Mutating an antibody Fv against an ABM domain-containing protein

The starting design was an antibody Fv that sat against a largely helical face of an ABM domain-containing protein from Burkholderiales. All structures and outcomes described here were computed, with no affinity ever measured.

Target sequence: MITFVRRVRMRNGHFDEALRLLRQRVDYLWDQHGLKLELKIRFGGPVGEVALVSHHRDAAELEHLRQKLMFDAGSNQLLRALSEVTLAGETRDEIWMD

Starting design: VH: EVQLQQSGAELVKPGASVKLSCTASGFVLLIESIHWVKQRPEKGLEWIGRIFPEKGNTKYDPKFQDKATITADTSSNTAYLQLSSLTSEDTAVYYCAGVFETAFGYWGQGTTLTVSS VL: DIQMTQSPASLSASVGETVTITCRASGNVFIGLAWYQQKQGKSPQLLVYNTDNLADGVPSRFSGSGSGTQYSLKINSLQPEDFGSYYCQHNFLLPWTFGGGTKLEIK

The two are predicted to dock like this:
Amino acid sequence: MITFVRRVRMRNGHFDEALRLLRQRVDYLWDQHGLKLELKIRFGGPVGEVALVSHHRDAAELEHLRQKLMFDAGSNQLLRALSEVTLAGETRDEIWMD
Amino acid sequence: EVQLQQSGAELVKPGASVKLSCTASGFVLLIESIHWVKQRPEKGLEWIGRIFPEKGNTKYDPKFQDKATITADTSSNTAYLQLSSLTSEDTAVYYCAGVFETAFGYWGQGTTLTVSS
Amino acid sequence: DIQMTQSPASLSASVGETVTITCRASGNVFIGLAWYQQKQGKSPQLLVYNTDNLADGVPSRFSGSGSGTQYSLKINSLQPEDFGSYYCQHNFLLPWTFGGGTKLEIK
Repeated sequence: MITFVRRVRMRNGHFDEALRLLRQRVDYLWDQHGLKLELKIRFGGPVGEVALVSHHRDAAELEHLRQKLMFDAGSNQLLRALSEVTLAGETRDEIWMD
Repeated sequence: EVQLQQSGAELVKPGASVKLSCTASGFVLLIESIHWVKQRPEKGLEWIGRIFPEKGNTKYDPKFQDKATITADTSSNTAYLQLSSLTSEDTAVYYCAGVFETAFGYWGQGTTLTVSS
Repeated sequence: DIQMTQSPASLSASVGETVTITCRASGNVFIGLAWYQQKQGKSPQLLVYNTDNLADGVPSRFSGSGSGTQYSLKINSLQPEDFGSYYCQHNFLLPWTFGGGTKLEIK
């Protein structure tokens, strides 16, 4: 079992738009790829930090998904829209194993 | 090459149920989801719902939520559309479709359903 | 849910003319817009995906454009085989709704 976590920092003054776009990305991944991605808002950490969490059977399943999303034009356009309301230098990916 | 082969025409009575099938062949690994689309005579296309056969998860347009049930059998590469409590409004051609580049690039030939007394 | 408003509902044009069909989405669909052609008695066939990409085998006289909520299909130099029905569809978030269709008749 693999847990993937992407931590994202929303840009000050853009929290409403960033949260709306992040929710759209969660819904898009569910609708297009059947991926359940959980959006969590962090308490007690950097202001405006959120986490996107998903669970995968193994590293191969996660890698297959990453390759599909790399070439998914709709996903990429959502990421481009998010880049205007998030701090790219603050995005961090974590992979946790059981 | 991907081909979607649908079951043959159906003539059924009001109140009955029917189960339509859609079998994928060729490079079936290119199709991860199967969608169903309804078209009534002189009407447009209506999206009904979709399934990811491997995981079995479904989603429906709300207006079909109580009418349609989509299932799949991965061992036969076949998806099914079951329609219940049939009325004359269910008379239509039903298409299955597979996704290419986020759009429906693969279509079955259609199954005509006629609901008549 | 996002609804598609397609216009015109019907259109007559002569061979060699250029026509444009439009779709308006009730919300932003980004690039997630497709166009289909349907000949009478046949399944729909994909013409354009991701707003402006031509599907394999589609003649270059077809082109798609748009962004946000406004999208168009343009057919340059109409040919006799272009008559039929045309549908737009968004494929951003489910449900993936279709426009009402445009019946193109060649004079």

H: and L: mark the binder's heavy and light chains, and unprefixed residues belong to the target. Numbering is sequential along each chain. The heavy chain met W30 through G34 and formed salt bridges from H:K59 to D31 and from H:E32 to K68. CDR-L3 lay along the helix carrying Y28 and Q32, while CDR-L1 covered the helical stretch from A73 to L78. Each design was compared with the parent sequence, the best found up to then.

The first design combined L:F30H and L:F92D. L:F30 had rested on Q77 and L78, and L:F92 on Q24, Y28 and L78. The predicted advantage went to the parent sequence by a wide margin. The variant could not be placed reliably, but polar replacements probably left L78 without its hydrophobic cover.

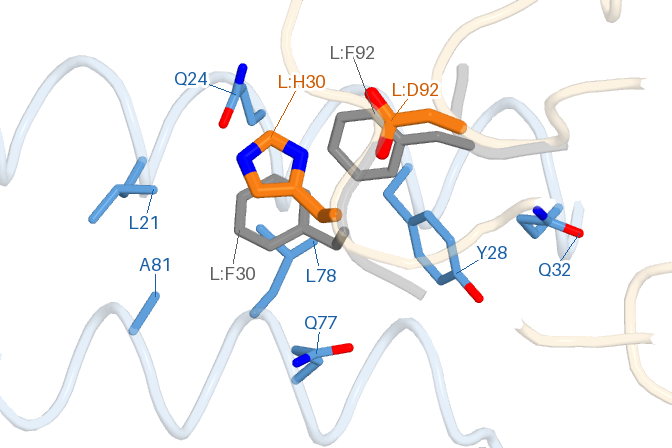
L:F30H and L:F92D near Y28, Q77 and L78, overlaid on the parent pose, with old side chains gray, new ones orange and target residues blue. Throughout, dashed lines are the polar contacts of just the one model drawn; the description keeps to bonds found in a majority of the models.

Next came L:N50S and L:W96E. L:N50 had only grazed A73, while L:W96 lay against Q32. This variant was predicted to bind far more weakly than the parent sequence. Its pose was uncertain; trading a broad ring for a carboxylate near the acidic D31 was the likelier cost.

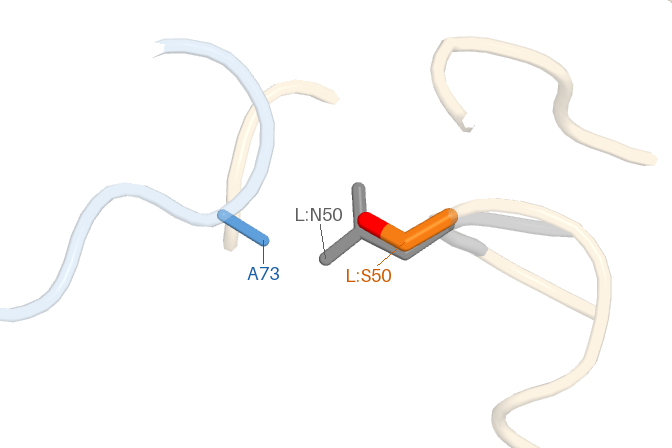
L:N50S beside A73, overlaid on the parent pose.

H:R50E was paired with L:N50D. The arginine had hydrogen-bonded to the backbone of W30 and D31, and the asparagine sat at the edge of A73. The variant was a much weaker predicted binder, with no dependable pose. Glutamate cannot donate those hydrogen bonds and may also have repelled D31.

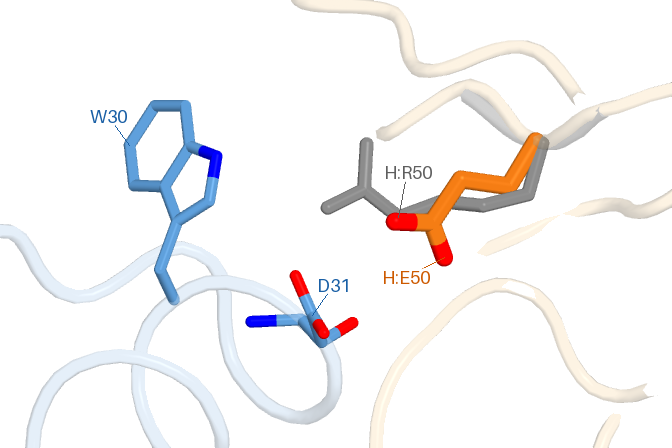
H:R50E beside W30 and D31, overlaid on the parent pose.

H:T102Y and L:L93E replaced a threonine that brushed Y28, Q32 and D72 and a leucine that leaned on D27 and Y28. Predicted affinity fell sharply. No clear binding mode emerged, though the tyrosine may have been crowded and the glutamate repelled by D27.

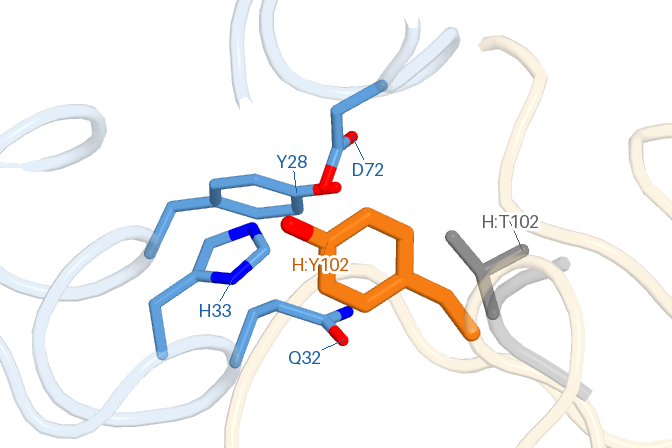
H:T102Y near Y28, Q32, H33 and D72, overlaid on the parent pose.

H:F52G came with L:L93M. H:F52 had covered Q32, H33 and G34, and L:L93 had touched D27 and Y28. The pair left the modelled hold on the target looser, and the pose unsettled. Glycine presumably left a gap where the ring had been.

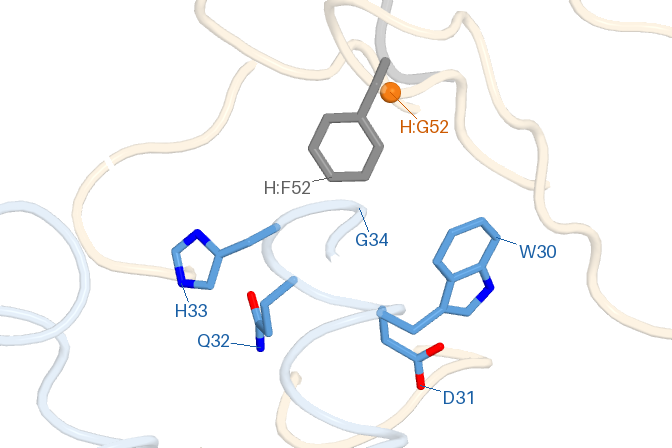
H:F52G beside Q32, H33 and G34, overlaid on the parent pose.

L:F30G and L:F92D changed both phenylalanines flanking L78. The prediction classed this variant as strongly affinity-lowering, and gave it no reliable placement. As in the first design, losing both rings probably uncovered the hydrophobic patch.

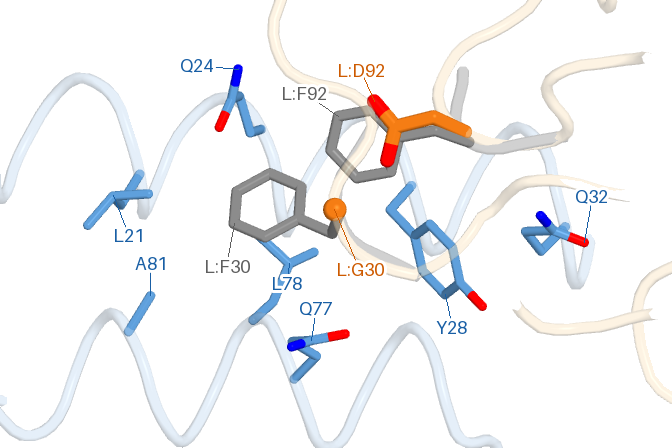
L:F30G and L:F92D near Y28, Q77 and L78, overlaid on the parent pose.

L:N91L and L:L93Y altered an asparagine whose backbone hydrogen-bonded to Q32 and the leucine over D27 and Y28. The parent sequence had the predicted advantage. The new contacts were uncertain, but bulkier side chains may have shifted CDR-L3 against the helix.

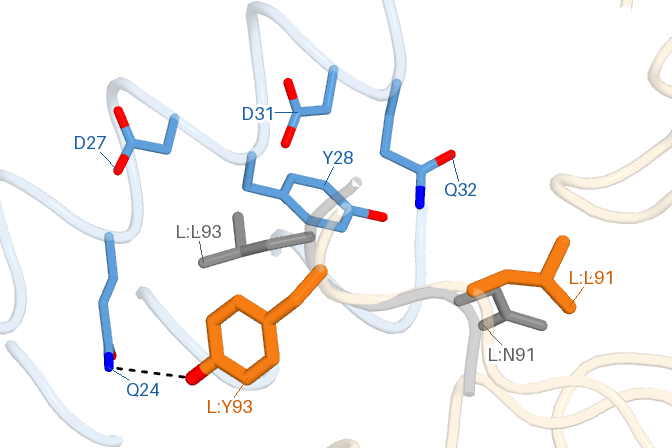
L:N91L and L:L93Y near D27, Y28 and Q32.

H:R50K was combined with L:L94F. The arginine had bonded to the backbone of W30 and D31, while L:L94 lay against D31 and hydrogen-bonded to it through its own backbone. The variant was expected to bind far more weakly, and its pose was unresolved. Lysine keeps the charge but lacks arginine's reach and spread of donors, and the ring may have crowded D31.

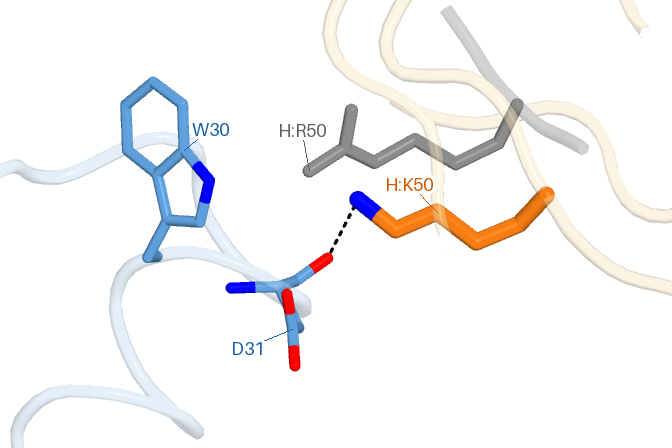
H:R50K beside W30 and D31.

L:F92G and L:L94I changed the ring on Q24, Y28 and L78 and the leucine on D31. The variant was a weaker predicted binder than the parent sequence. L:I94 kept both interactions with D31, while L:G92 made only a backbone hydrogen bond to Q32. L:F30 left Q77 for Y28 and G74, and L:I31 lost A73. This rearrangement apparently did not make up for the missing ring.

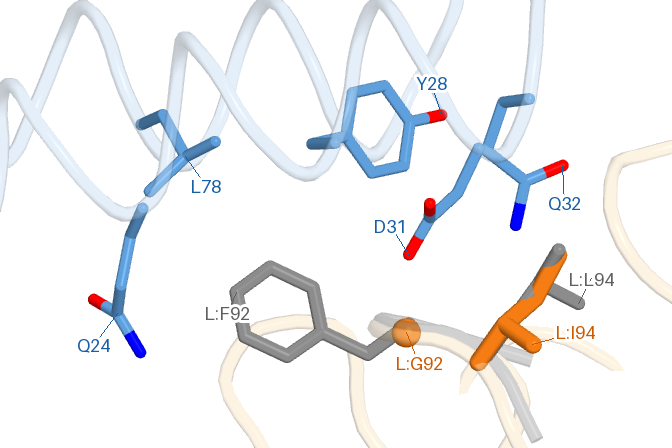
L:F92G and L:L94I near Q24, Y28, D31, Q32 and L78.

H:F52L and L:L94Y replaced the ring over Q32 through G34 and, again, the leucine on D31. Computed affinity dropped steeply, with no trustworthy pose. Leucine may have covered that surface poorly, and tyrosine, like phenylalanine before it, may have been too bulky at L:94.

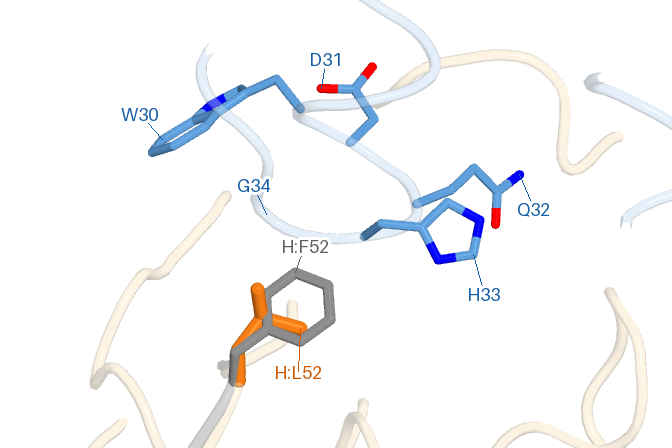
H:F52L beside Q32, H33 and G34, overlaid on the parent pose.

H:F52G returned with L:F92Y, altering the rings on Q32 through G34 and on Q24, Y28 and L78. The predicted hold became much looser, and the placement doubtful. The loss was larger than when H:F52G accompanied L:L93M, hinting that even an added hydroxyl at L:92 was costly.

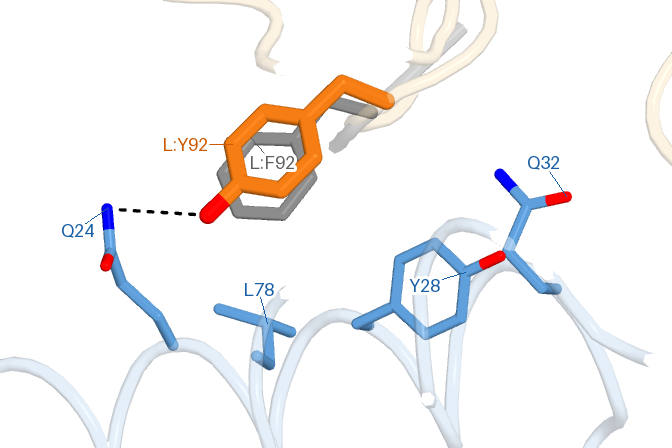
L:F92Y among Q24, Y28, Q32 and L78.

H:F52T and L:F30L exchanged the rings on Q32 through G34 and on Q77 and L78 for smaller side chains. The variant was predicted to be affinity-lowering. Its contacts could not be established, but reduced surface coverage was a plausible cause.

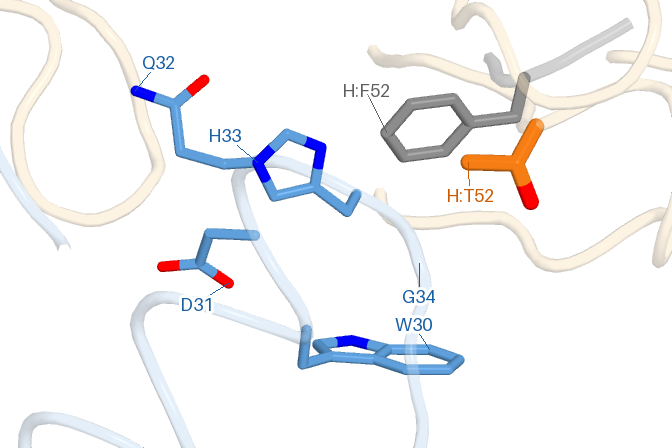
H:F52T beside Q32, H33 and G34.

H:N57D was paired with L:I31V. The asparagine had rested on W30, while the isoleucine touched A73, G74 and Q77 and made a backbone hydrogen bond to Q77. The predicted advantage went to the variant by a wide margin, and it became the parent sequence. H:D57 still lay on W30, L:V31 kept only its packing against Q77, and L:N50 settled onto A73. These contacts did not explain so large a gain, and neither mutation was tested alone.

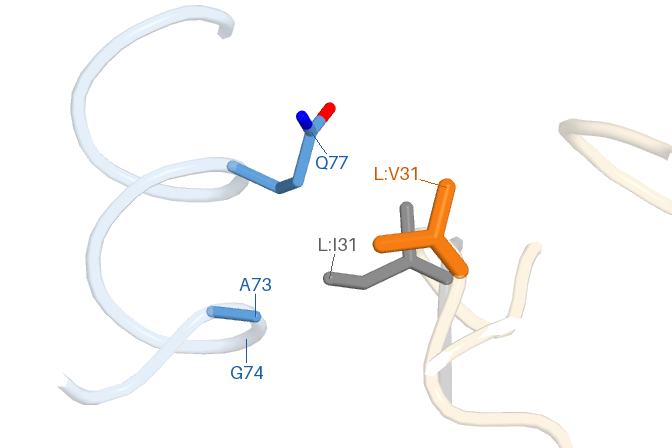
L:I31V beside A73, G74 and Q77.

L:G32L put a side chain where glycine had made no lasting target contact. This variant was predicted to bind more tightly than the new parent sequence and replaced it. L:L32 reached Y28, A73 and G74, probably filling a hollow left by the small alanine and glycine next to the tyrosine ring. Here the gain belonged to a single mutation.

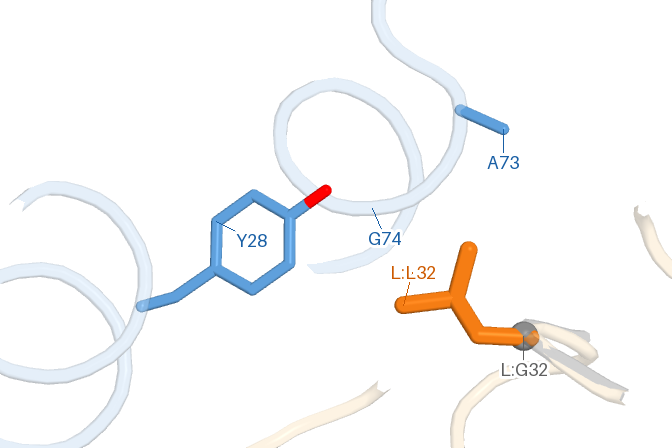
L:G32L beside Y28, A73 and G74.

L:V31I and L:L94M restored the original isoleucine in place of the valine on Q77 and changed the leucine on D31. The variant was a stronger predicted binder and was kept. L:I31 touched only Q77, and L:M94 retained the packing and backbone hydrogen bond to D31. With the same partners as before, the gain may have come from a subtly closer fit at either position.

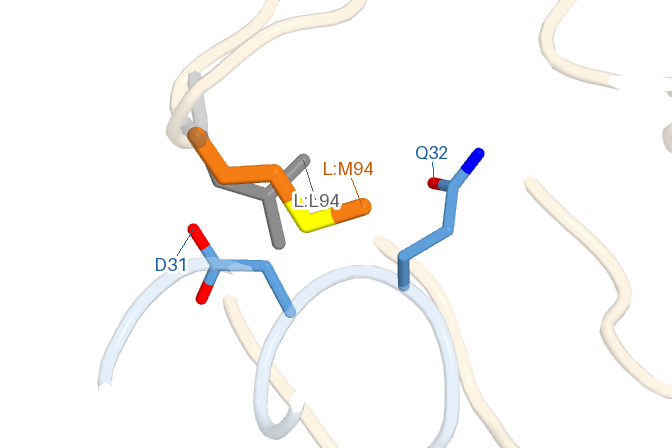
L:L94M beside D31 and Q32.

That design was the best overall, with a confidently modelled interface and far better predicted binding than the start. It carried H:N57D, L:G32L and L:L94M.

Final design: VH: EVQLQQSGAELVKPGASVKLSCTASGFVLLIESIHWVKQRPEKGLEWIGRIFPEKGDTKYDPKFQDKATITADTSSNTAYLQLSSLTSEDTAVYYCAGVFETAFGYWGQGTTLTVSS VL: DIQMTQSPASLSASVGETVTITCRASGNVFILLAWYQQKQGKSPQLLVYNTDNLADGVPSRFSGSGSGTQYSLKINSLQPEDFGSYYCQHNFLMPWTFGGGTKLEIK

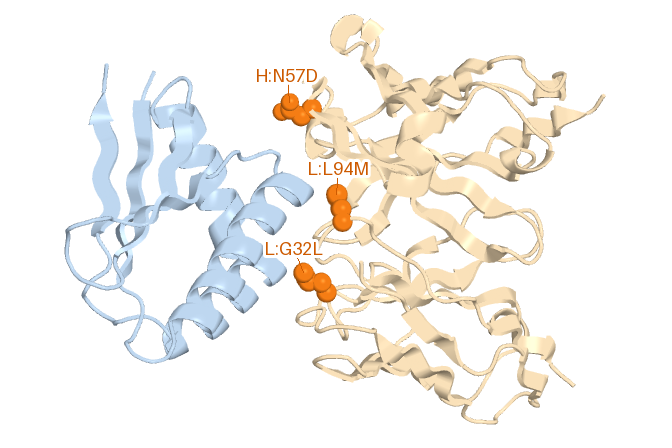
The final complex, with the target pale blue, the binder pale orange and side chains that differ from the start as orange spheres.

The predictions favored hydrophobic cover over the target's two contacted helices: phenylalanines at L:30 and L:92 around L78, leucine at L:93 on D27 and Y28, and leucine at L:32 against Y28, A73 and G74. Around Q32 they favored the rings of H:F52 and L:W96. The polar anchors were H:R50 on the backbone of W30 and D31, and the salt bridges from H:K59 to D31 and H:E32 to K68, although those bridges were never varied. The best design also had aspartate at H:57 on W30, isoleucine at L:31 on Q77 and flexible methionine at L:94 on D31.

The predictions disfavored shrinking the contact rings or making them polar, replacing H:R50, placing acids at L:92, L:93 or L:96, and putting an aromatic at L:94. Those warnings all came from paired mutations, so the cost of each alone remained uncertain. The most clearly attributable predicted gain came from keeping the existing anchors and filling unused space with an aliphatic side chain.